Designing a minibinder against ComFB

The site on the bacterial late competence development protein ComFB poses a problem of mixed chemistry. Aromatic and aliphatic side chains sit among acids and bases, across helices and loops. A binder has to cover the greasy parts while leaving the nearby polar groups with partners or access to water.

The target sequence is MILDTDIHNFYEHLVLKEIEKQGLNQKLNSEQMADLCCLTLNQLPSHYIRHDVDMIYFLTDAKRTEMENNVIASLKQAREKVKNAPPAQS

The starting design, a 66-residue helical minibinder, is SRMMRLLMAEARRRGYGSPEFFRVLREGLRNVRANADIWGSKSDEELIRLIVEAAVREYRRRRAAQ

Predicted starting complex, target first:
């Protein structure tokens, strides 16, 4: 049995939030969304926080803005890769 | 505010009541409120425990850095 620890990459949350903000979830099907999310996340640094308590003072306004800007840049690059990739099927 | 009163009461129960600690505690509450998209699913009881624990750790870190 795996312990129920709250270990995750905060970037997953920010990526989904930015996709919704740009309306991409209304333009893309589920396969395109999975590809976009994976490409975007794979370009971002891994940052795992073991305990929620360690996030409270880490996540200053400046740090959050920095991370949001990293997401915007990565999502732009990933959109170009999805746009230029040959379709899996017609 | 009501949440700040609850935070201060829990902090005092743990032996933390200095004005310096309460400044750190207030900063933690502000950060939680500024990031409600992360913390908004947690109950007030859970938030109180998390914020006070985080403030204790941050307070000790700041004192060790002096």

All structures and binding effects here come from computation, and none from measurement. Each variant is built on the best design so far, called the template, and compared with it. Changes always refer to binder residues.

1. A54→M/E58→I alters two positions on the binder's helix 3. A54 rests against the target's V53, I56 and Y57, and E58 lies against that same tyrosine. The predicted affinity of this variant trails that of the template. Both new side chains keep those partners, but the binder's V24 and G28 lose their backbone hydrogen bonds to target Y57. Extra bulk may shift the tyrosine, though neither change can be blamed alone.

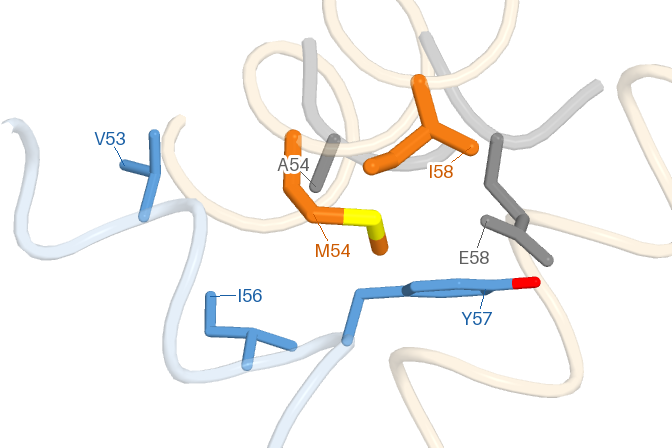
A54→M/E58→I beside target V53, I56 and Y57, with old side chains in gray, new ones in orange and target residues in blue. Here and below, any dashes link polar atoms that lie close in one sampled model; the text counts only contacts that most of the models share.

2. D37→I replaces a helix 2 aspartate that hydrogen-bonds to the target's H13 and forms salt bridges with its K17 and R64. The change likely disfavors complex formation. Isoleucine only packs against target K17, and the salt bridge from binder K42 to target D52 also disappears. A hydrocarbon cannot stand in for the carboxylate's polar bonds, which probably explains the loss.

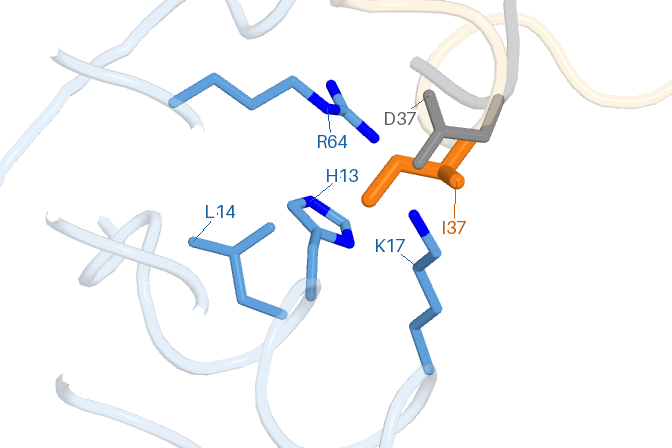
D37→I with target H13, L14, K17 and R64.

3. A55→Y puts a large ring on helix 3, where alanine just grazes the target's Y57. The predicted effect on binding is a reduction. The new ring does pack against Y57, but binder V24 and G28 lose their backbone hydrogen bonds to it, and V24 loses its packing too. The added contact seems to displace more valuable ones.

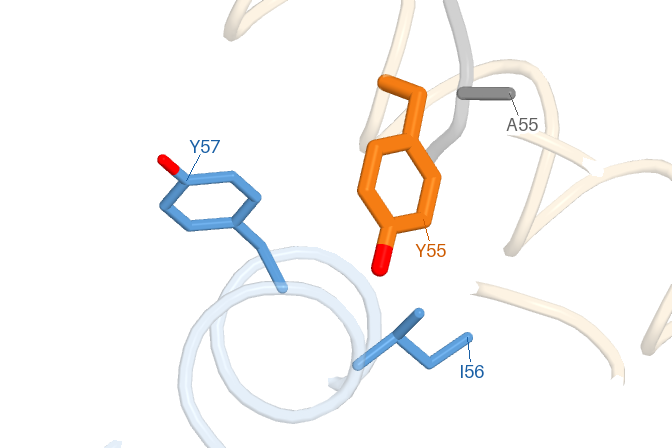
A55→Y with target I56 and Y57.

4. A55→S gives the same alanine, at the edge of target Y57, a hydroxyl group. The modelled affinity about equals that of the template, which keeps alanine. Serine hydrogen-bonds to Y57 and appears small enough to leave its surroundings alone. The new bond may merely repay the cost of taking the hydroxyl out of water.

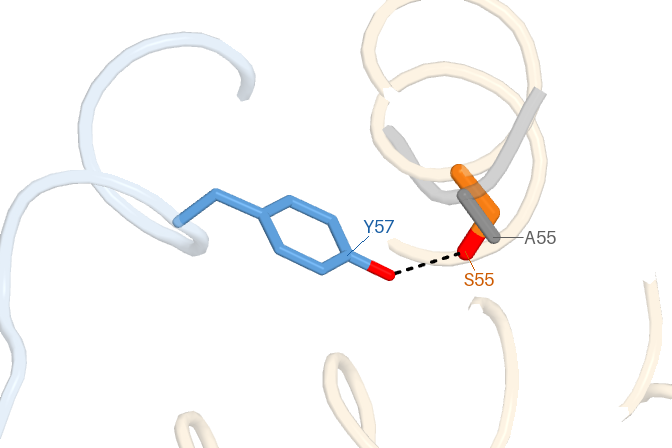
A55→S with target Y57.

5. N31→L removes a helix 2 amide that hydrogen-bonds to the backbone of the target's I56. The change likely favors complex formation, and L31 enters the template. Leucine packs against target I56 and Y57, while binder L50 gains contact with target D52. Covering these two large side chains is apparently worth more than the hydrogen bond.

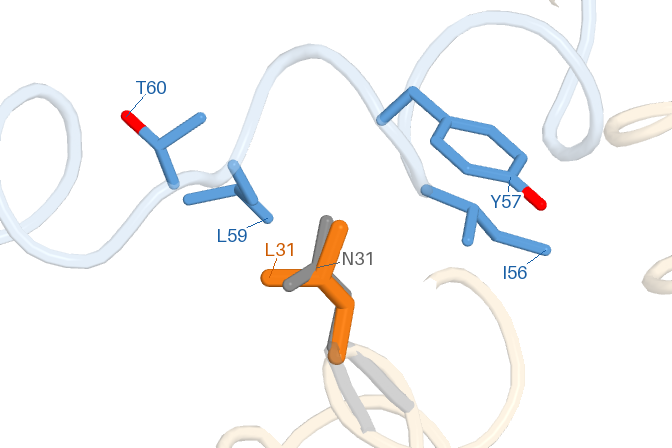
N31→L with target I56, Y57, L59 and T60.

6. L31→H/R57→F replaces the leucine lying on target I56 and Y57, along with a helix 3 arginine that touches target V53 and forms a salt bridge with target D54. Judged against the template, the computed effect is weaker binding. Histidine packs on target I56 and L59 and hydrogen-bonds to their backbones, but no longer covers Y57. Phenylalanine hardly reaches V53 and cannot form the salt bridge. Either loss could account for the result.

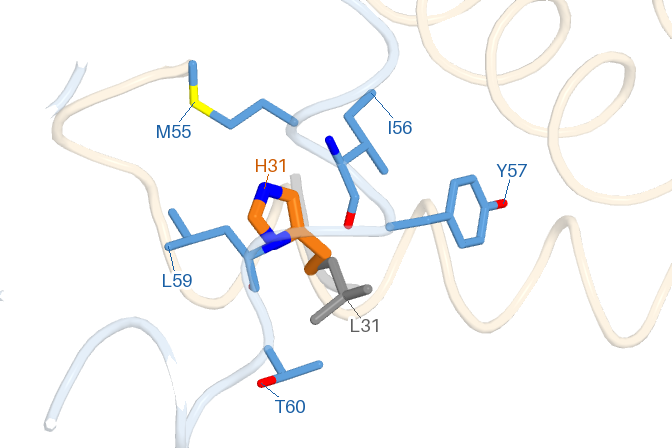
The L31→H change with target M55, I56, Y57, L59 and T60.

7. L25→E introduces a charge at a helix 2 position that only brushes the target's Y57. The predicted affinity roughly matches the template's, and the change is not kept. Glutamate stays just as far out on the fringe, suggesting that this side chain contributes little to the interface.

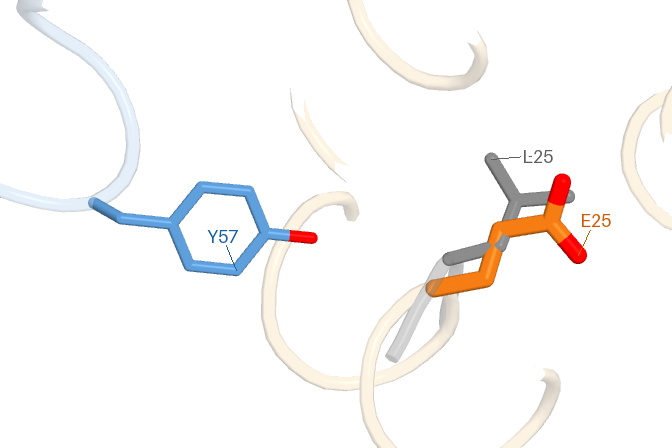
L25→E with target Y57.

8. A34→Y enlarges a helix 2 alanine that scarcely reaches the target's D61. This likely favors complex formation, so Y34 joins L31 in the template. The tyrosine packs against target D61 and R64. An aromatic ring can lie along an arginine while its hydroxyl stays in contact with water, a plausible way to cover charged surface that alanine leaves open.

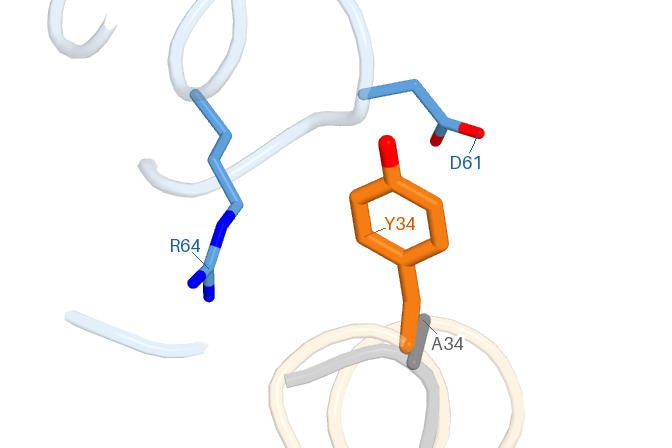
A34→Y with target D61 and R64.

9. L31→N restores the original asparagine in place of a leucine that now touches target I56, Y57 and T60. The expected effect on binding is a reduction. Asparagine recovers its hydrogen bond to the I56 backbone and packs on target L59 and T60, but gives up packing on I56 and Y57. As in variant 5, nonpolar coverage seems to count for more.

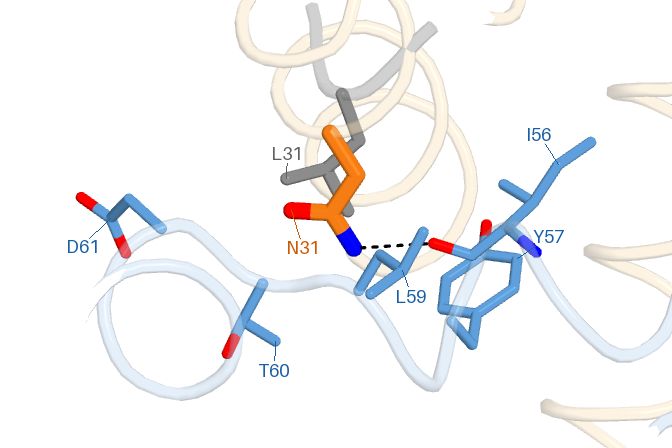
L31→N with target I56, Y57, L59, T60 and D61.

10. G28→V adds a branched side chain to a helix 2 glycine whose backbone hydrogen-bonds to the target's Y57. The predicted affinity falls far below that of the template. No reliable bound arrangement emerges, so the new contacts are unknown. Glycine presumably lets the tyrosine come right up to the helix, and valine would occupy that space.

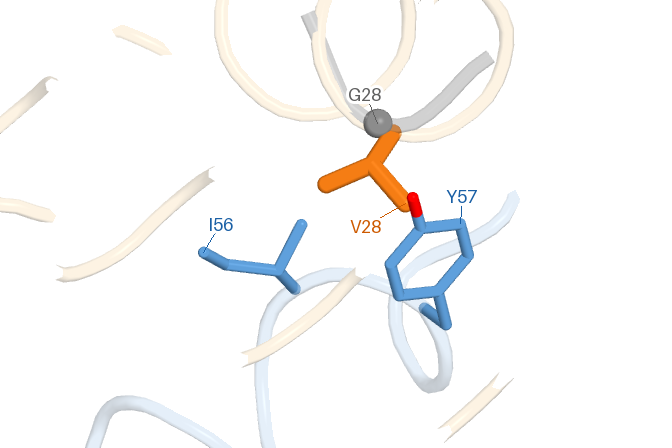
G28→V, laid onto the earlier design's pose, with target I56 and Y57.

11. L31→K/Y34→A changes both the leucine against target I56, Y57 and T60 and the tyrosine against target D61 and R64. The pair likely disfavors complex formation strongly. Lysine still lies on I56 and Y57, but alanine makes no lasting contact, and the salt bridge from binder R30 to target D61 is lost. Variant 8 suggests that removing the tyrosine is part of the cost, and a charge on a greasy patch may add to it.

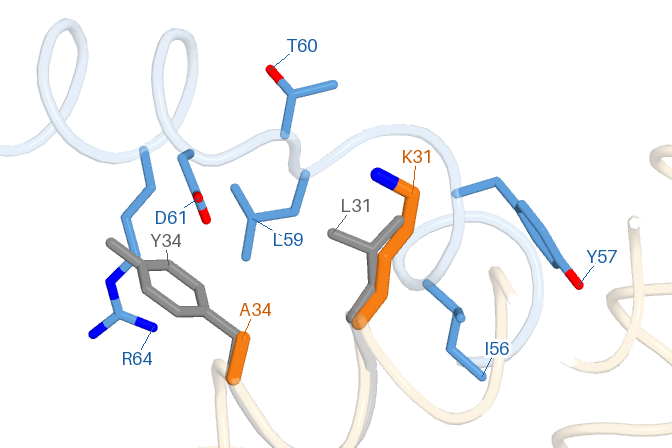
L31→K/Y34→A with target I56, Y57, L59, T60, D61 and R64.

12. Y34→A/I38→E takes the same tyrosine off target D61 and R64 and replaces a helix 2 isoleucine that packs on target F10. The computed effect on binding is a large reduction. Alanine only skims D61. Glutamate looks well connected, touching target F10, hydrogen-bonding to H13 and pairing with K17 and R64, but binder D37 loses its own bond to H13. The two acids may compete for the same partners, although that cannot be separated from the loss of the tyrosine.

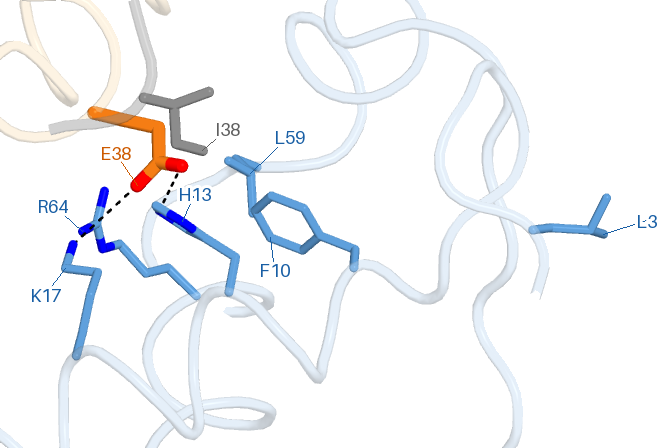
The I38→E change with target L3, F10, H13, K17, L59 and R64.

13. G28→S places a small polar side chain on the glycine whose backbone bonds to target Y57. The modelled affinity trails that of the template. Serine packs on Y57 and hydrogen-bonds to it, yet binder V24, L31 and A54 lose packing on target Y57, T60 and V53, respectively. Read alongside the valine result, this suggests that even a small side chain props the surfaces apart.

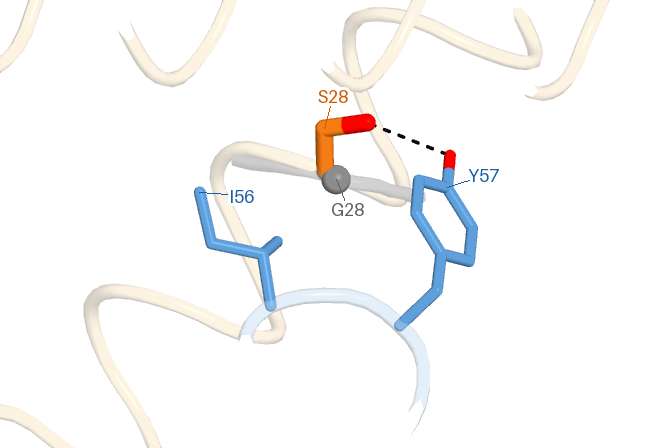
G28→S with target I56 and Y57.

14. R62→L replaces a helix 3 arginine that has only a glancing contact with the target's Y57. The change likely leaves complex formation about unaffected, and the template stands. Leucine finds no consistent partner on the target, so this position probably lies outside the working interface.

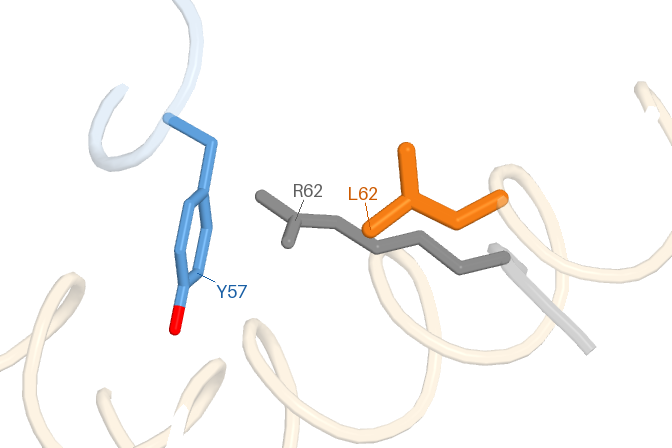
R62→L with target Y57.

15. A55→V puts a branched side chain on the alanine bordering target Y57. The predicted effect on binding is a steep reduction. Valine packs on Y57, but farther away binder D37 loses its hydrogen bond to target H13, and binder K42 its salt bridge to target D52. Since serine is tolerated here and tyrosine is not, crowding may be shifting the binder. The contacts do not explain why valine costs more than the larger tyrosine.

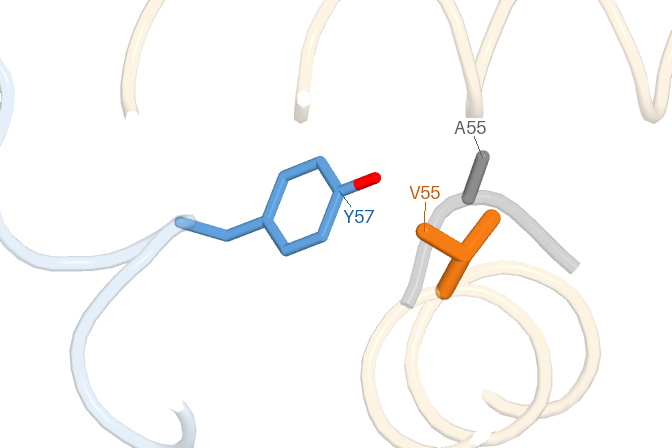
A55→V with target Y57.

16. I38→Y/R60→E replaces the isoleucine on target F10 and reverses the charge of a helix 3 residue with no stable target contact. The predicted affinity exceeds that of the template, and both changes are carried forward. Tyrosine spans the rings of target F10 and H13, while binder E60 remains clear of the target. Broader aromatic packing is a plausible cause, but the charge reversal could also help at a distance, and neither change is tested alone.

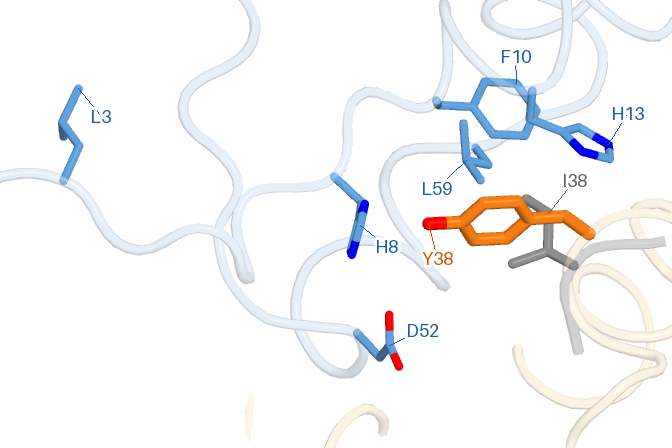
The I38→Y change with target L3, H8, F10, H13, D52 and L59.

17. D37→E lengthens by one carbon the acid that hydrogen-bonds to target H13 and pairs with target K17 and R64. This likely disfavors complex formation. Both salt bridges survive and glutamate reaches target F10, but the hydrogen bond to H13 is gone, as is the packing of binder Y38 on that histidine. With isoleucine also losing this bond, the position seems to need aspartate's reach as well as its charge.

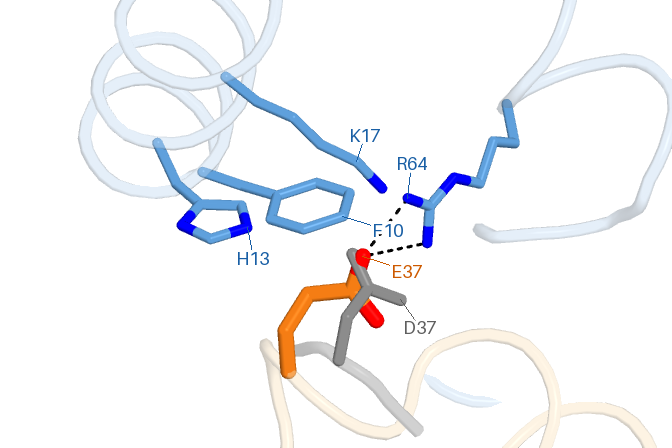
D37→E with target F10, H13, K17 and R64.

18. A54→V modestly enlarges the helix 3 alanine nestled against target V53, I56 and Y57. The computed effect on binding is about neutral, and alanine stays. Valine keeps target I56 and Y57 and exchanges V53 for D54, while binder W39 and K42 lose packing on target D52. The interface appears to absorb the extra volume without net gain.

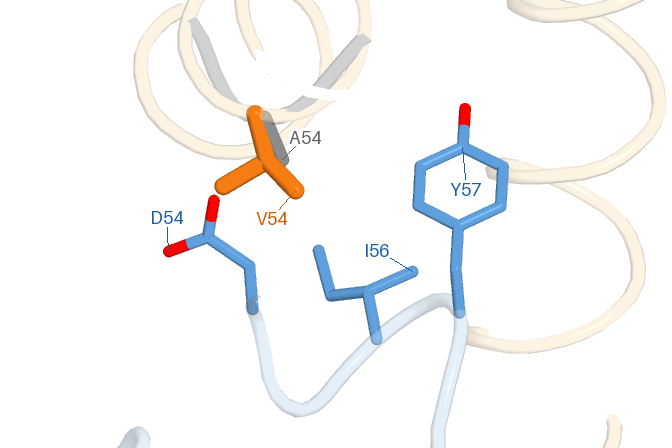
A54→V with target D54, I56 and Y57, the old binder laid onto the new pose.

The best design overall is variant 16, which carries N31→L/A34→Y/I38→Y/R60→E. It is predicted to bind far better than the starting design, and its interface is modelled with confidence.

Its sequence is SRMMRLLMAEARRRGYGSPEFFRVLREGLRLVRYNADYWGSKSDEELIRLIVEAAVREYERRRAAQ

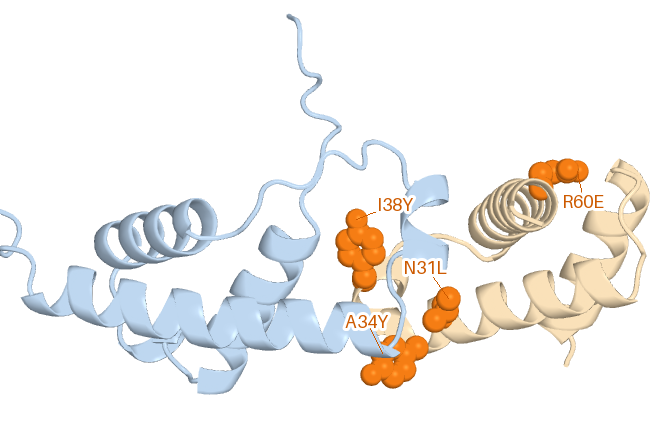
The whole final complex, with the target in pale blue, the binder in pale orange and the side chains that differ from the start as orange spheres.

The predictions favor a binder that fits closely around the target's I56 and Y57. On the binder, that means glycine at 28, leucine at 31 and a small residue, alanine or serine, at 55, with alanine or valine at 54. The backbones of binder V24 and G28 hydrogen-bond to Y57, while binder V32 and W39 cover I56.

Farther along helix 2, the predictions favor tyrosine at 34 against target D61 and R64, and the short aspartate at 37 among target H13, K17 and R64. Tyrosine at 38 suits target F10 and H13, though its benefit is seen only together with R60→E. Binder R30, K42 and R57 supply positive partners for target D61, D52 and D54, respectively, while binder positions 25 and 62 appear to matter little.

The changes to avoid, on these predictions, are adding a side chain at binder position 28, adding bulk at 55, returning to asparagine at 31 or alanine at 34, and lengthening or neutralizing the acid at 37. A new contact tends to help only when the existing fit around the target's Y57 and H13 survives it.